# Ester cyclase binder: predicting the effect of each replacement

The target is an ester cyclase from Rhodospirillales; the sequence shown may be one domain of it.

Target sequence: MALLRATKAKSREGSVSDQTESHKALIRAHYEATINHFDPAKIDAQVAPDFVDHGSPGEAVRGPTGVKSQIASLHAAFPDLHVVVVDMIAEGDRVAVRSRFRGTHRGPFRGITPTGARIDVTGTFFWAIERGRIKERWGLLDTQCLLRQLGVP

Starting binder, the first reference: NRFVVNAFANMLEYMRLVAKDNPGGKPTPKELELAEIFVDFLEEVLENSEEFSEEEVEELERIFEEMKRVLEELRRR

Predicted starting complex, target first:
Amino acid sequence: MALLRATKAKSREGSVSDQTESHKALIRAHYEATINHFDPAKIDAQVAPDFVDHGSPGEAVRGPTGVKSQIASLHAAFPDLHVVVVDMIAEGDRVAVRSRFRGTHRGPFRGITPTGARIDVTGTFFWAIERGRIKERWGLLDTQCLLRQLGVP
Amino acid sequence: NRFVVNAFANMLEYMRLVAKDNPGGKPTPKELELAEIFVDFLEEVLENSEEFSEEEVEELERIFEEMKRVLEELRRR
């Protein structure tokens, strides 16, 4: 009995740690597939069909197609876009990320024609994972800083 | 879904800028890679266009034809 309980406790503790690390790994892989590279097939595998981004009014970014469309537009605007994960915390099915985005403005962005300006901005995002896929996202890129860097009042 | 249509318009504008802003020179490997991904992505969207109005599909088809023309031009440089 004591050995079985110790084994279960150890297994449960290890399972929670493995799940948390698996969630972190998924979100890191997602940043690679979306920002550091643009890999539509990996995005399709990572994102739930009913994915929702709560940061957009009217939930314009929905499902894998919404994510790919948003990300493609970012790469069109900043073809050299790159992200570094600064902090990452996970608990249960939730992951919180502080990240830093860099790029050069070489394509259309929010009605702004290319300025050639370099950007270096922070993003903070909160992710929900369900059944090994990304289900929901909250958070914001520092848009005021971004617009200032592009020279927009 | 207007958001998706607008995203493809942006992708096409990028591809046109690459063609215009690269006088006589070849696109970079990254520029060509993105252009190929954009065309493939729009082809996929058109194959599964149930969520789009007839007008949106026509607009996406026009964008697709133009993207293919620009991509072919970029490949030839």
């Amino acid at each position: 009995m004591a050995l079985l309980r110790a084994t279960k406790a150890k297994s449960r503790e290890g399972s929670v740690s493995d799940q948390t690390e698996s969630h972190k790994a998924l979100i890191r892989a997602h940043y690679e597939a979306t920002i550091n590279h643009f890999d539509p097939a990996k995005i399709d595998a990572q994102v739930a069909p009913d994915f929702v981004d709560h940061g957009s009014p009217g939930e314009a970014v929905r499902g894998p197609t919404g994510v790919k469309s948003q990300i493609a537009s970012l790469h069109a605007a900043f073809p050299d876009l790159h992200v570094v994960v600064v902090d990452m915390i996970a608990e249960g099915d939730r992951v919180a990320v502080r990240s830093r985005f860099r790029g050069t403005h070489r394509g259309p962005f929010r009605g702004i024609t290319p300025t050639g300006a370099r950007i270096d901005v922070t993003g903070t995002f909160f992710w929900a994972i369900e059944r090994g896929r990304i289900k929901e996202r909250w958070g914001l890129l520092d848009t005021q800083c971004l617009l200032r860097q592009l020279g927009v009042p | 879904n207007r958001f998706v249509v607008n995203a493809f318009a942006n992708m096409l504008e990028y591809m046109r800028l690459v063609a215009k802003d690269n006088p006589g020179g070849k696109p970079t490997p990254k520029e060509l890679e993105l252009a190929e991904i954009f065309v493939d992505f729009l082809e996929e969207v058109l194959e599964n266009s149930e969520e789009f109005s007839e007008e949106e599909v026509e607009e996406l088809e026009r964008i697709f034809e133009e993207m293919k023309r620009v991509l072919e031009e970029l490949r030839r440089r």

All structures and all effects on binding described here are computed by a structure prediction model; none has been measured in a laboratory.

## N1S

Asn1 lies in the loop at the start of the binder and has no lasting contact with the target. What happens when this polar residue becomes a smaller polar one, serine?

Result: Predicted affinity is essentially unchanged, and the reference keeps Asn1. Ser1 makes no lasting contact either, which probably explains the neutral outcome.

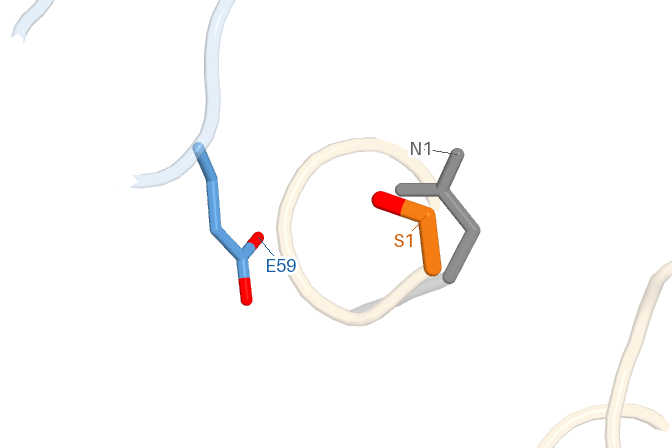
Close-up of N1S with target Glu59; the old side chain is gray, the new one orange and the target blue. In every panel, a dashed line is a polar contact in that particular model; the text goes by what most predictions agree on, which may be fewer bonds.

## F3M, L34I and F38Y

Three replacements arrive together. Phe3, on helix 1, lies against target Val61, Gly66, Ser69 and Gln70. On helix 2, Leu34 contacts target His75 and Pro79, while Phe38 contacts target Phe38, Ala72 and Ala76. How does the triple variant compare?

Result: It comes out far behind in the prediction, and none of the three is kept. The model cannot place any of the new side chains reliably. All three positions touch the target, so disturbed apolar contact is a likely cause, but this variant cannot say which replacement matters most.

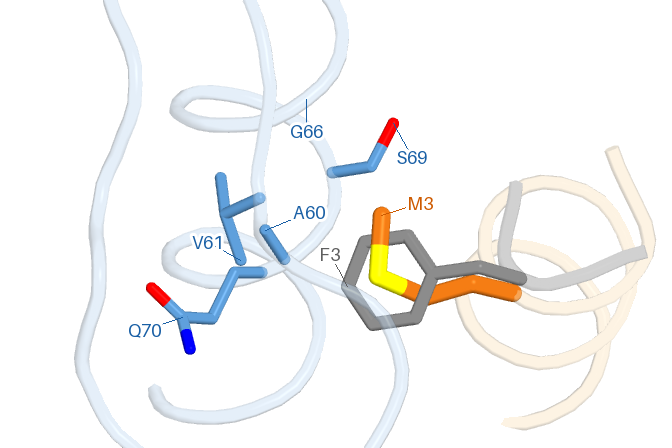
Close-up of F3M with target Ala60, Val61, Gly66, Ser69 and Gln70.

## V4T

Val4, on helix 1, makes only slight contact with target Thr65 and Ser69. Threonine is similar in size but carries a hydroxyl. Does the added polarity matter?

Result: The modelled interface deteriorates, and valine stays. Thr4 keeps a faint contact with target Ser69 only. Binder Asn10 gains a hydrogen bond to target Ser73, yet this does not offset the loss. The likely reason is the lower hydrophobicity of threonine.

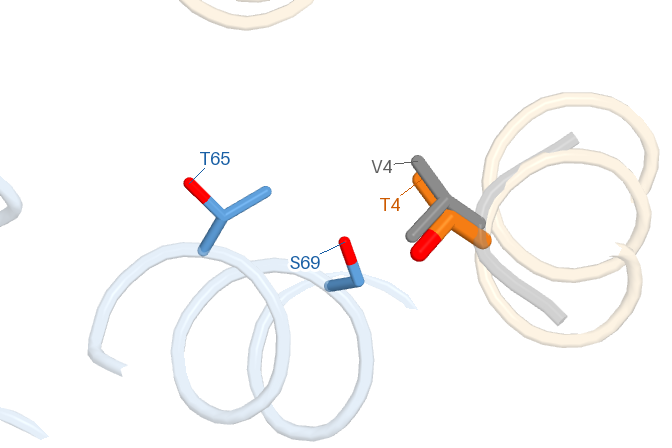
Close-up of V4T with target Thr65 and Ser69.

## L34I

Leu34, on helix 2, rests against target His75 and Pro79. Isoleucine has the same atoms, branched differently. Is one as good as the other here?

Result: Predicted affinity decreases sharply, so leucine remains. Ile34 has no reliable modelled position. Since size and hydrophobicity are nearly equal, the side chain's shape is the probable issue.

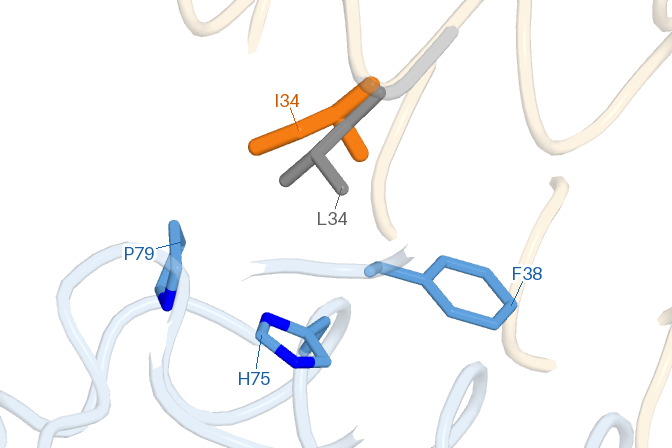
Close-up of L34I, laid onto the earlier design's pose, with target Phe38, His75 and Pro79.

## L17F

Leu17, on helix 1, touches target Pro114. Would a larger, aromatic phenylalanine serve better?

Result: The variant is expected to reduce affinity, and the reference is unchanged. Phe17 actually reaches more of the target, touching Gly107, Pro108 and Pro114. The contacts therefore do not explain the loss; the extra bulk may carry a cost they do not show.

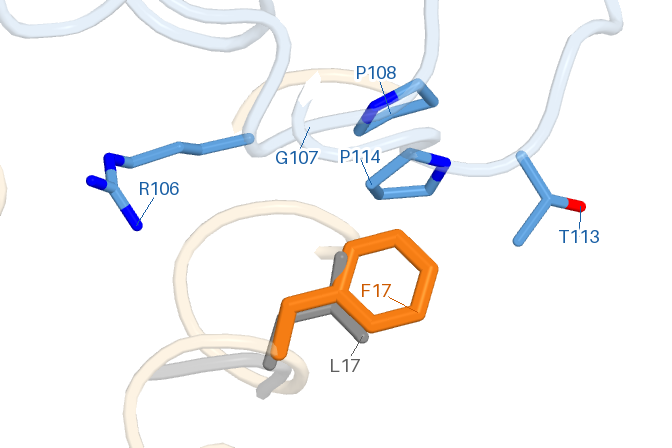
Close-up of L17F with target Arg106, Gly107, Pro108, Thr113 and Pro114.

## N10D, E33R and E61R

Asn10, on helix 1, contacts target Pro108. Glu33 on helix 2 and Glu61 on helix 3 have no lasting target contact. What follows when position 10 turns acidic and the two glutamates become arginines?

Result: The combination comes out far behind in the prediction, and no part of it is carried forward. Asp10 still touches target Pro108, and both arginines remain clear of the target. The contacts offer no explanation, and the three charge changes cannot be separated here.

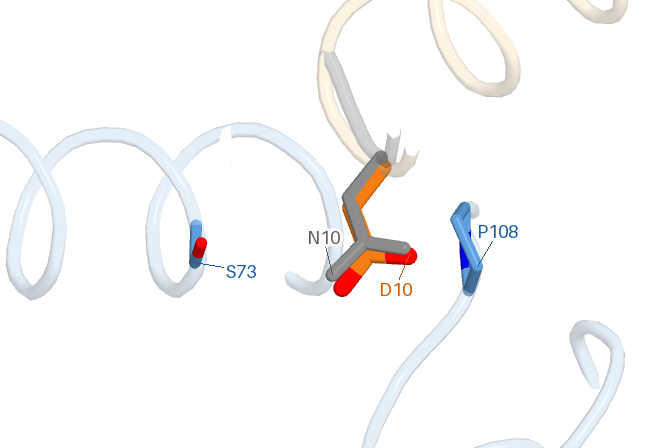
Close-up of N10D with target Ser73 and Pro108.

## M11A

Met11, on helix 1, sits against target Ala72. Alanine removes most of its long, flexible, apolar side chain. Can the interface spare it?

Result: The modelled interface deteriorates severely, and methionine stays. Ala11 is not placed with confidence. Lost hydrophobic surface is the likely reason.

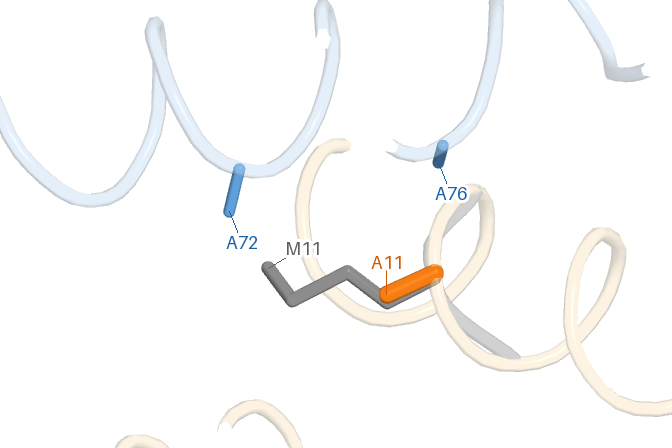
Close-up of M11A, laid onto the earlier design's pose, with target Ala72 and Ala76.

## L34Y

Position 34 is tried again, with Leu34 still lying against target His75 and Pro79. Tyrosine brings an aromatic ring and a hydroxyl. Does this suit the site?

Result: Predicted affinity falls by a large margin, and Leu34 is retained. Yet Tyr34 keeps both contacts and adds a hydrogen bond to target His75, while binder Asn10 bonds to target Ser73. These gains do not explain the drop; tyrosine's greater size may be poorly tolerated.

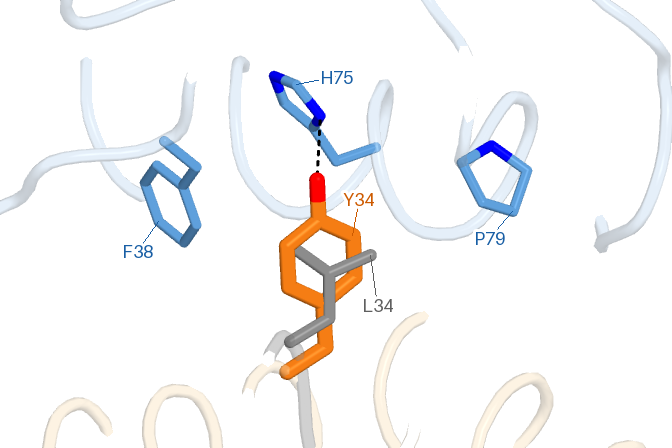
Close-up of L34Y with target Phe38, His75 and Pro79.

## F3I

Phe3, on helix 1, contacts target Val61, Gly66, Ser69 and Gln70. Isoleucine is apolar too, but smaller and not aromatic. How much does the ring contribute?

Result: The prediction puts the variant level with the reference, which keeps phenylalanine. Ile3 has only a light contact with target Ala60. Meanwhile binder Val4 touches target Ser69 and Asn10 hydrogen-bonds to target Ser73, so these neighbors may make up for the lost contact.

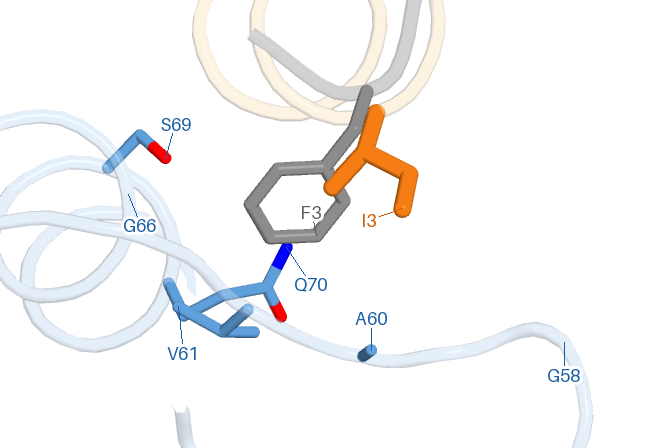
Close-up of F3I with target Gly58, Ala60, Val61, Gly66, Ser69 and Gln70.

## N10D alone

Asn10 touches target Pro108. Here aspartate, similar in size but negatively charged, is the only replacement. What does it do by itself?

Result: Predicted affinity increases, and Asp10 joins the reference. Its contact with target Pro108 looks the same as before, so the contact list does not explain the gain. The new negative charge is the main chemical difference and may be what helps.

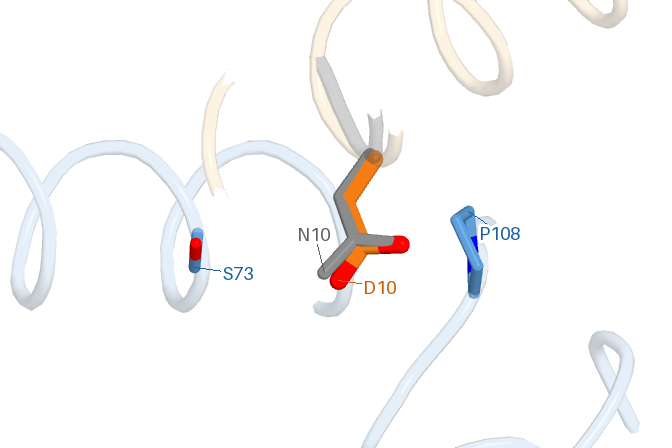
Close-up of N10D with target Ser73 and Pro108.

## V4T beside Asp10

Threonine returns at position 4, now in the reference carrying Asp10. Val4 still makes slight contact with target Thr65 and Ser69. Does the new background change the answer?

Result: The variant comes out far behind in the prediction, and Val4 stays. Thr4 again retains only a faint touch on target Ser69. As before, reduced hydrophobicity is a plausible cause, though so small a contact hardly accounts for so large a loss.

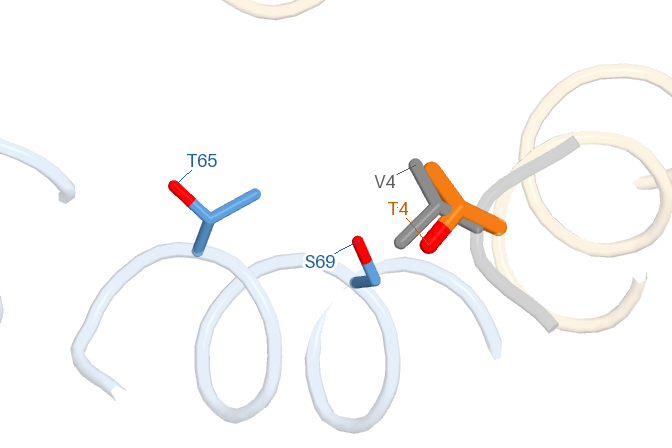
Close-up of V4T with target Thr65 and Ser69.

## A35L

Ala35, on helix 2, has no lasting target contact. Leucine is larger and more hydrophobic. Is there room for it?

Result: The replacement is expected to reduce affinity greatly, so alanine is kept. Leu35 does not settle against the target either. Any explanation must lie beyond the listed contacts; added bulk may disturb the binder itself.

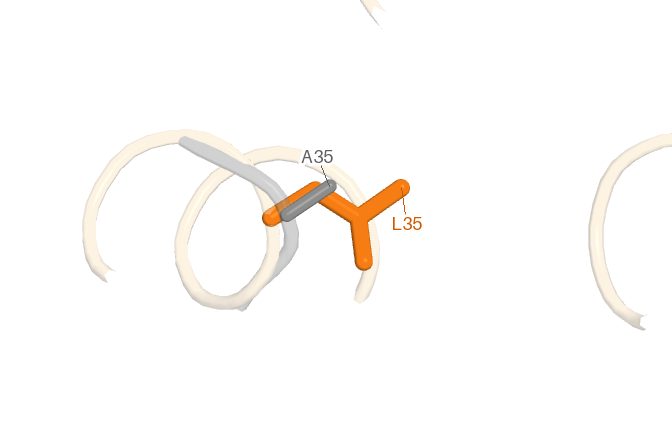
Close-up of A35L, with no target residue near enough to be drawn.

## S49P

Ser49 is in a binder loop, without lasting target contact. Proline is more rigid and lacks serine's hydroxyl. Does stiffening the loop matter?

Result: Predicted affinity barely moves, and serine remains. Pro49 stays away from the target, which fits a neutral outcome. Elsewhere, binder Leu34 is now seen touching target Pro79, without a clear benefit.

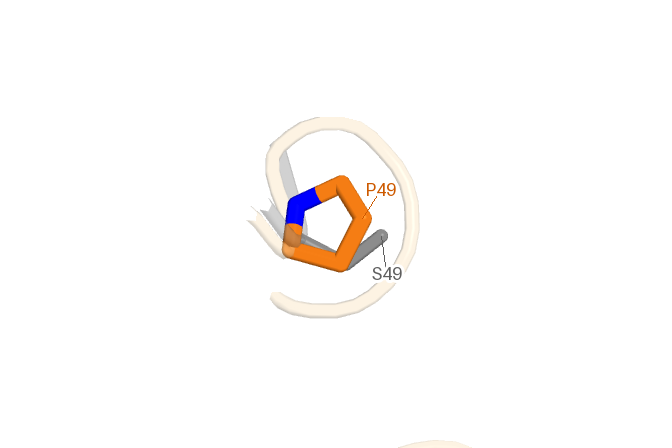
Close-up of S49P, with no target residue near enough to be drawn.

## I37K

Ile37, on helix 2, contacts target Phe38 and Pro40. Lysine exchanges this apolar side chain for a long one with a positive charge. Is that a good trade beside two hydrophobic residues?

Result: The modelled interface improves, and Lys37 enters the reference beside Asp10. Its side chain hydrogen-bonds to the backbone of target His37 and Phe38 while still lying against Phe38. Lysine probably helps by combining apolar length with a polar end.

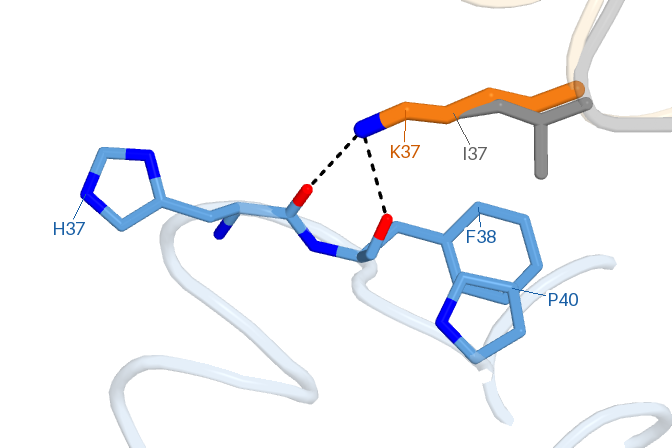
Close-up of I37K with target His37, Phe38 and Pro40.

## M11P, D21E and K37I

Met11 contacts target Ala72, Asp21 on helix 1 has no lasting contact, and Lys37 holds the backbone of target His37 and Phe38. What happens when all three change, with isoleucine returning at 37?

Result: The variant falls far behind in the prediction, and the reference stands. The whole pose shifts. Pro11 only grazes target Ser73, Glu21 remains without contact, and Ile37 moves against target Pro40, Lys68, Ser69 and Ala72. Phe3 loses target Ala60, Val61 and Ser69 but meets Gly58; Asp10 now contacts Phe109 and the backbone of Arg110. Proline inside a helix commonly disrupts it, a likely contributor, but the effects are not separable.

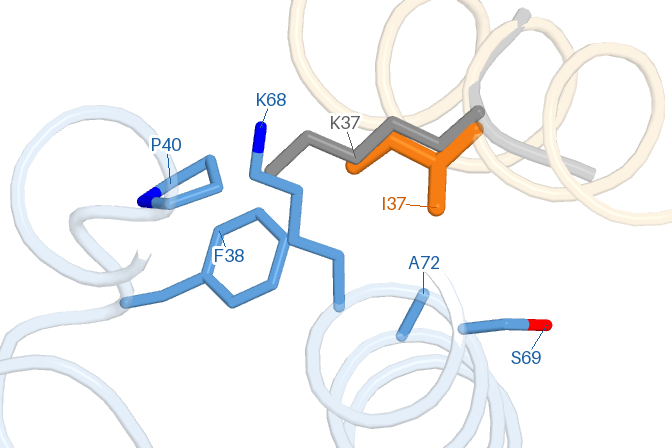
Close-up of K37I, the old binder laid onto the new pose, with target Phe38, Pro40, Lys68, Ser69 and Ala72.

## F64Y

Phe64, on helix 3, has no lasting target contact. Tyrosine keeps the ring and adds a hydroxyl. Is the change felt at the interface?

Result: The variant is predicted to bind about as well as the reference, which keeps phenylalanine. Tyr64 also stays clear of the target, in line with the negligible effect.

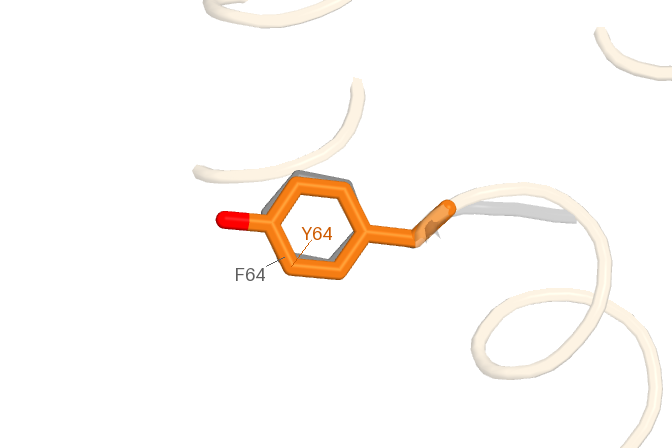
Close-up of F64Y, with no target residue near enough to be drawn.

## E51R

Glu51, in a binder loop, grazes target Thr65. Arginine reverses its charge and is longer. Can this position take it?

Result: Predicted affinity decreases markedly, and glutamate stays. Arg51 cannot be placed reliably. The reversed charge is the probable problem, although the original contact is slight.

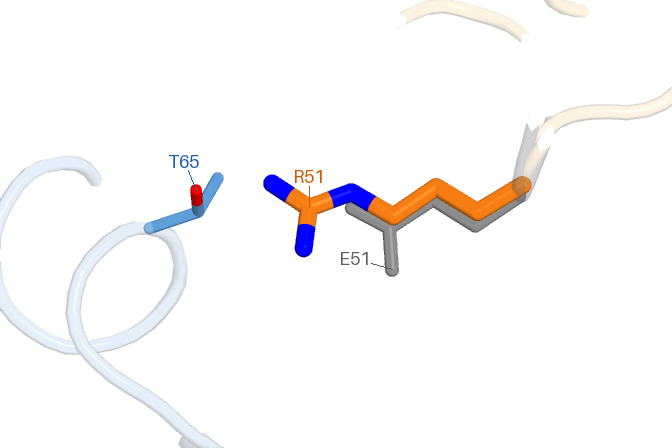
Close-up of E51R, laid onto the earlier design's pose, with target Thr65.

## E33R, L42G and E61R

Glu33 and Leu42 on helix 2, and Glu61 on helix 3, all lack lasting target contact. Two acids become basic and one leucine loses its side chain. What does the set do beside Asp10 and Lys37?

Result: It comes out ahead in the prediction, and all three replacements join the reference. None of the new residues touches the target. Instead, Asp10 gains a hydrogen bond to target Ser73, and Phe3 reaches Glu59 while leaving Ser69 and Gln70; Phe38 loses Ala72. The benefit seems indirect, and no single replacement can claim it.

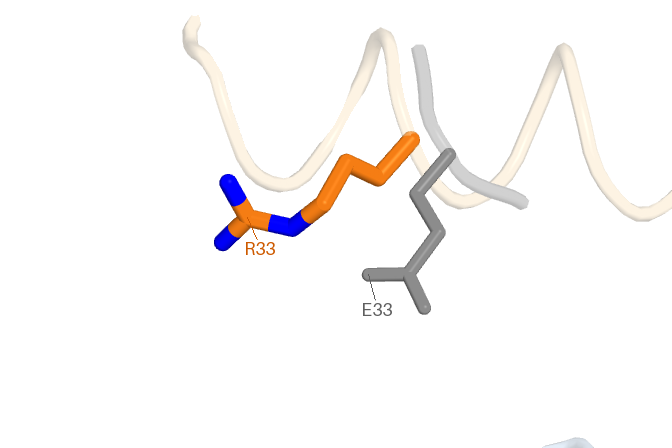
Close-up of E33R, with no target residue near enough to be drawn.

## V70I

Val70, on helix 3, has no lasting target contact. Isoleucine is slightly larger and equally apolar. Does it register?

Result: Predicted affinity stays about the same, and valine is kept. Ile70 makes no lasting contact, consistent with so small a change.

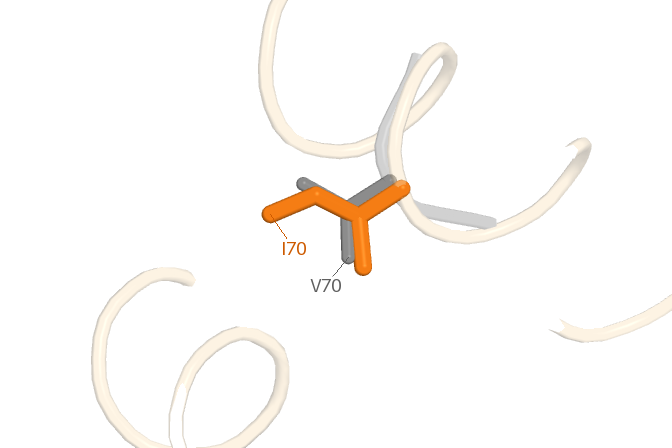
Close-up of V70I, with no target residue near enough to be drawn.

## The best design and what this target wants

The best design carries N10D, E33R, I37K, L42G and E61R, and its predicted affinity is far above that of the start.

Final sequence: NRFVVNAFADMLEYMRLVAKDNPGGKPTPKELRLAEKFVDFGEEVLENSEEFSEEEVEELRRIFEEMKRVLEELRRR

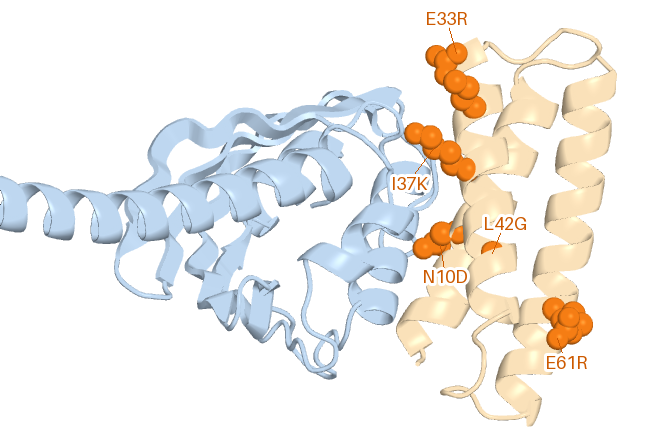
The whole final complex, target pale blue and binder pale orange, with the side chains that differ from the start as orange spheres.

The predictions favor an apolar core on helices 1 and 2. Met11 should stay long and hydrophobic, as alanine costs much. Leu34 appears demanding about shape: isoleucine and tyrosine both fail badly in the model. Leucine is also preferred at 17, and valine over threonine at 4. Phe3 is more forgiving, since isoleucine does about as well. Phe38 and Phe41 contribute broad aromatic contact in the model, but neither is tested alone.

Around this core, polar groups help in particular places. Aspartate is favored at 10, near target Ser73 and Pro108. Lysine is favored at 37, where it reaches the backbone of target Phe38 and, in the final model, pairs with target Asp39. Glu51 hydrogen-bonds to target Thr65, and arginine there is best avoided. Glu44 pairs with target Lys68 but sits near the like-charged target Asp44, so its net value is untested.

Positions away from the target still count: leucine at 35 is predicted to be costly. Arginines at 33 and 61 accompany a loss in one combination and a gain in another, so their own value remains open, as does that of glycine at 42.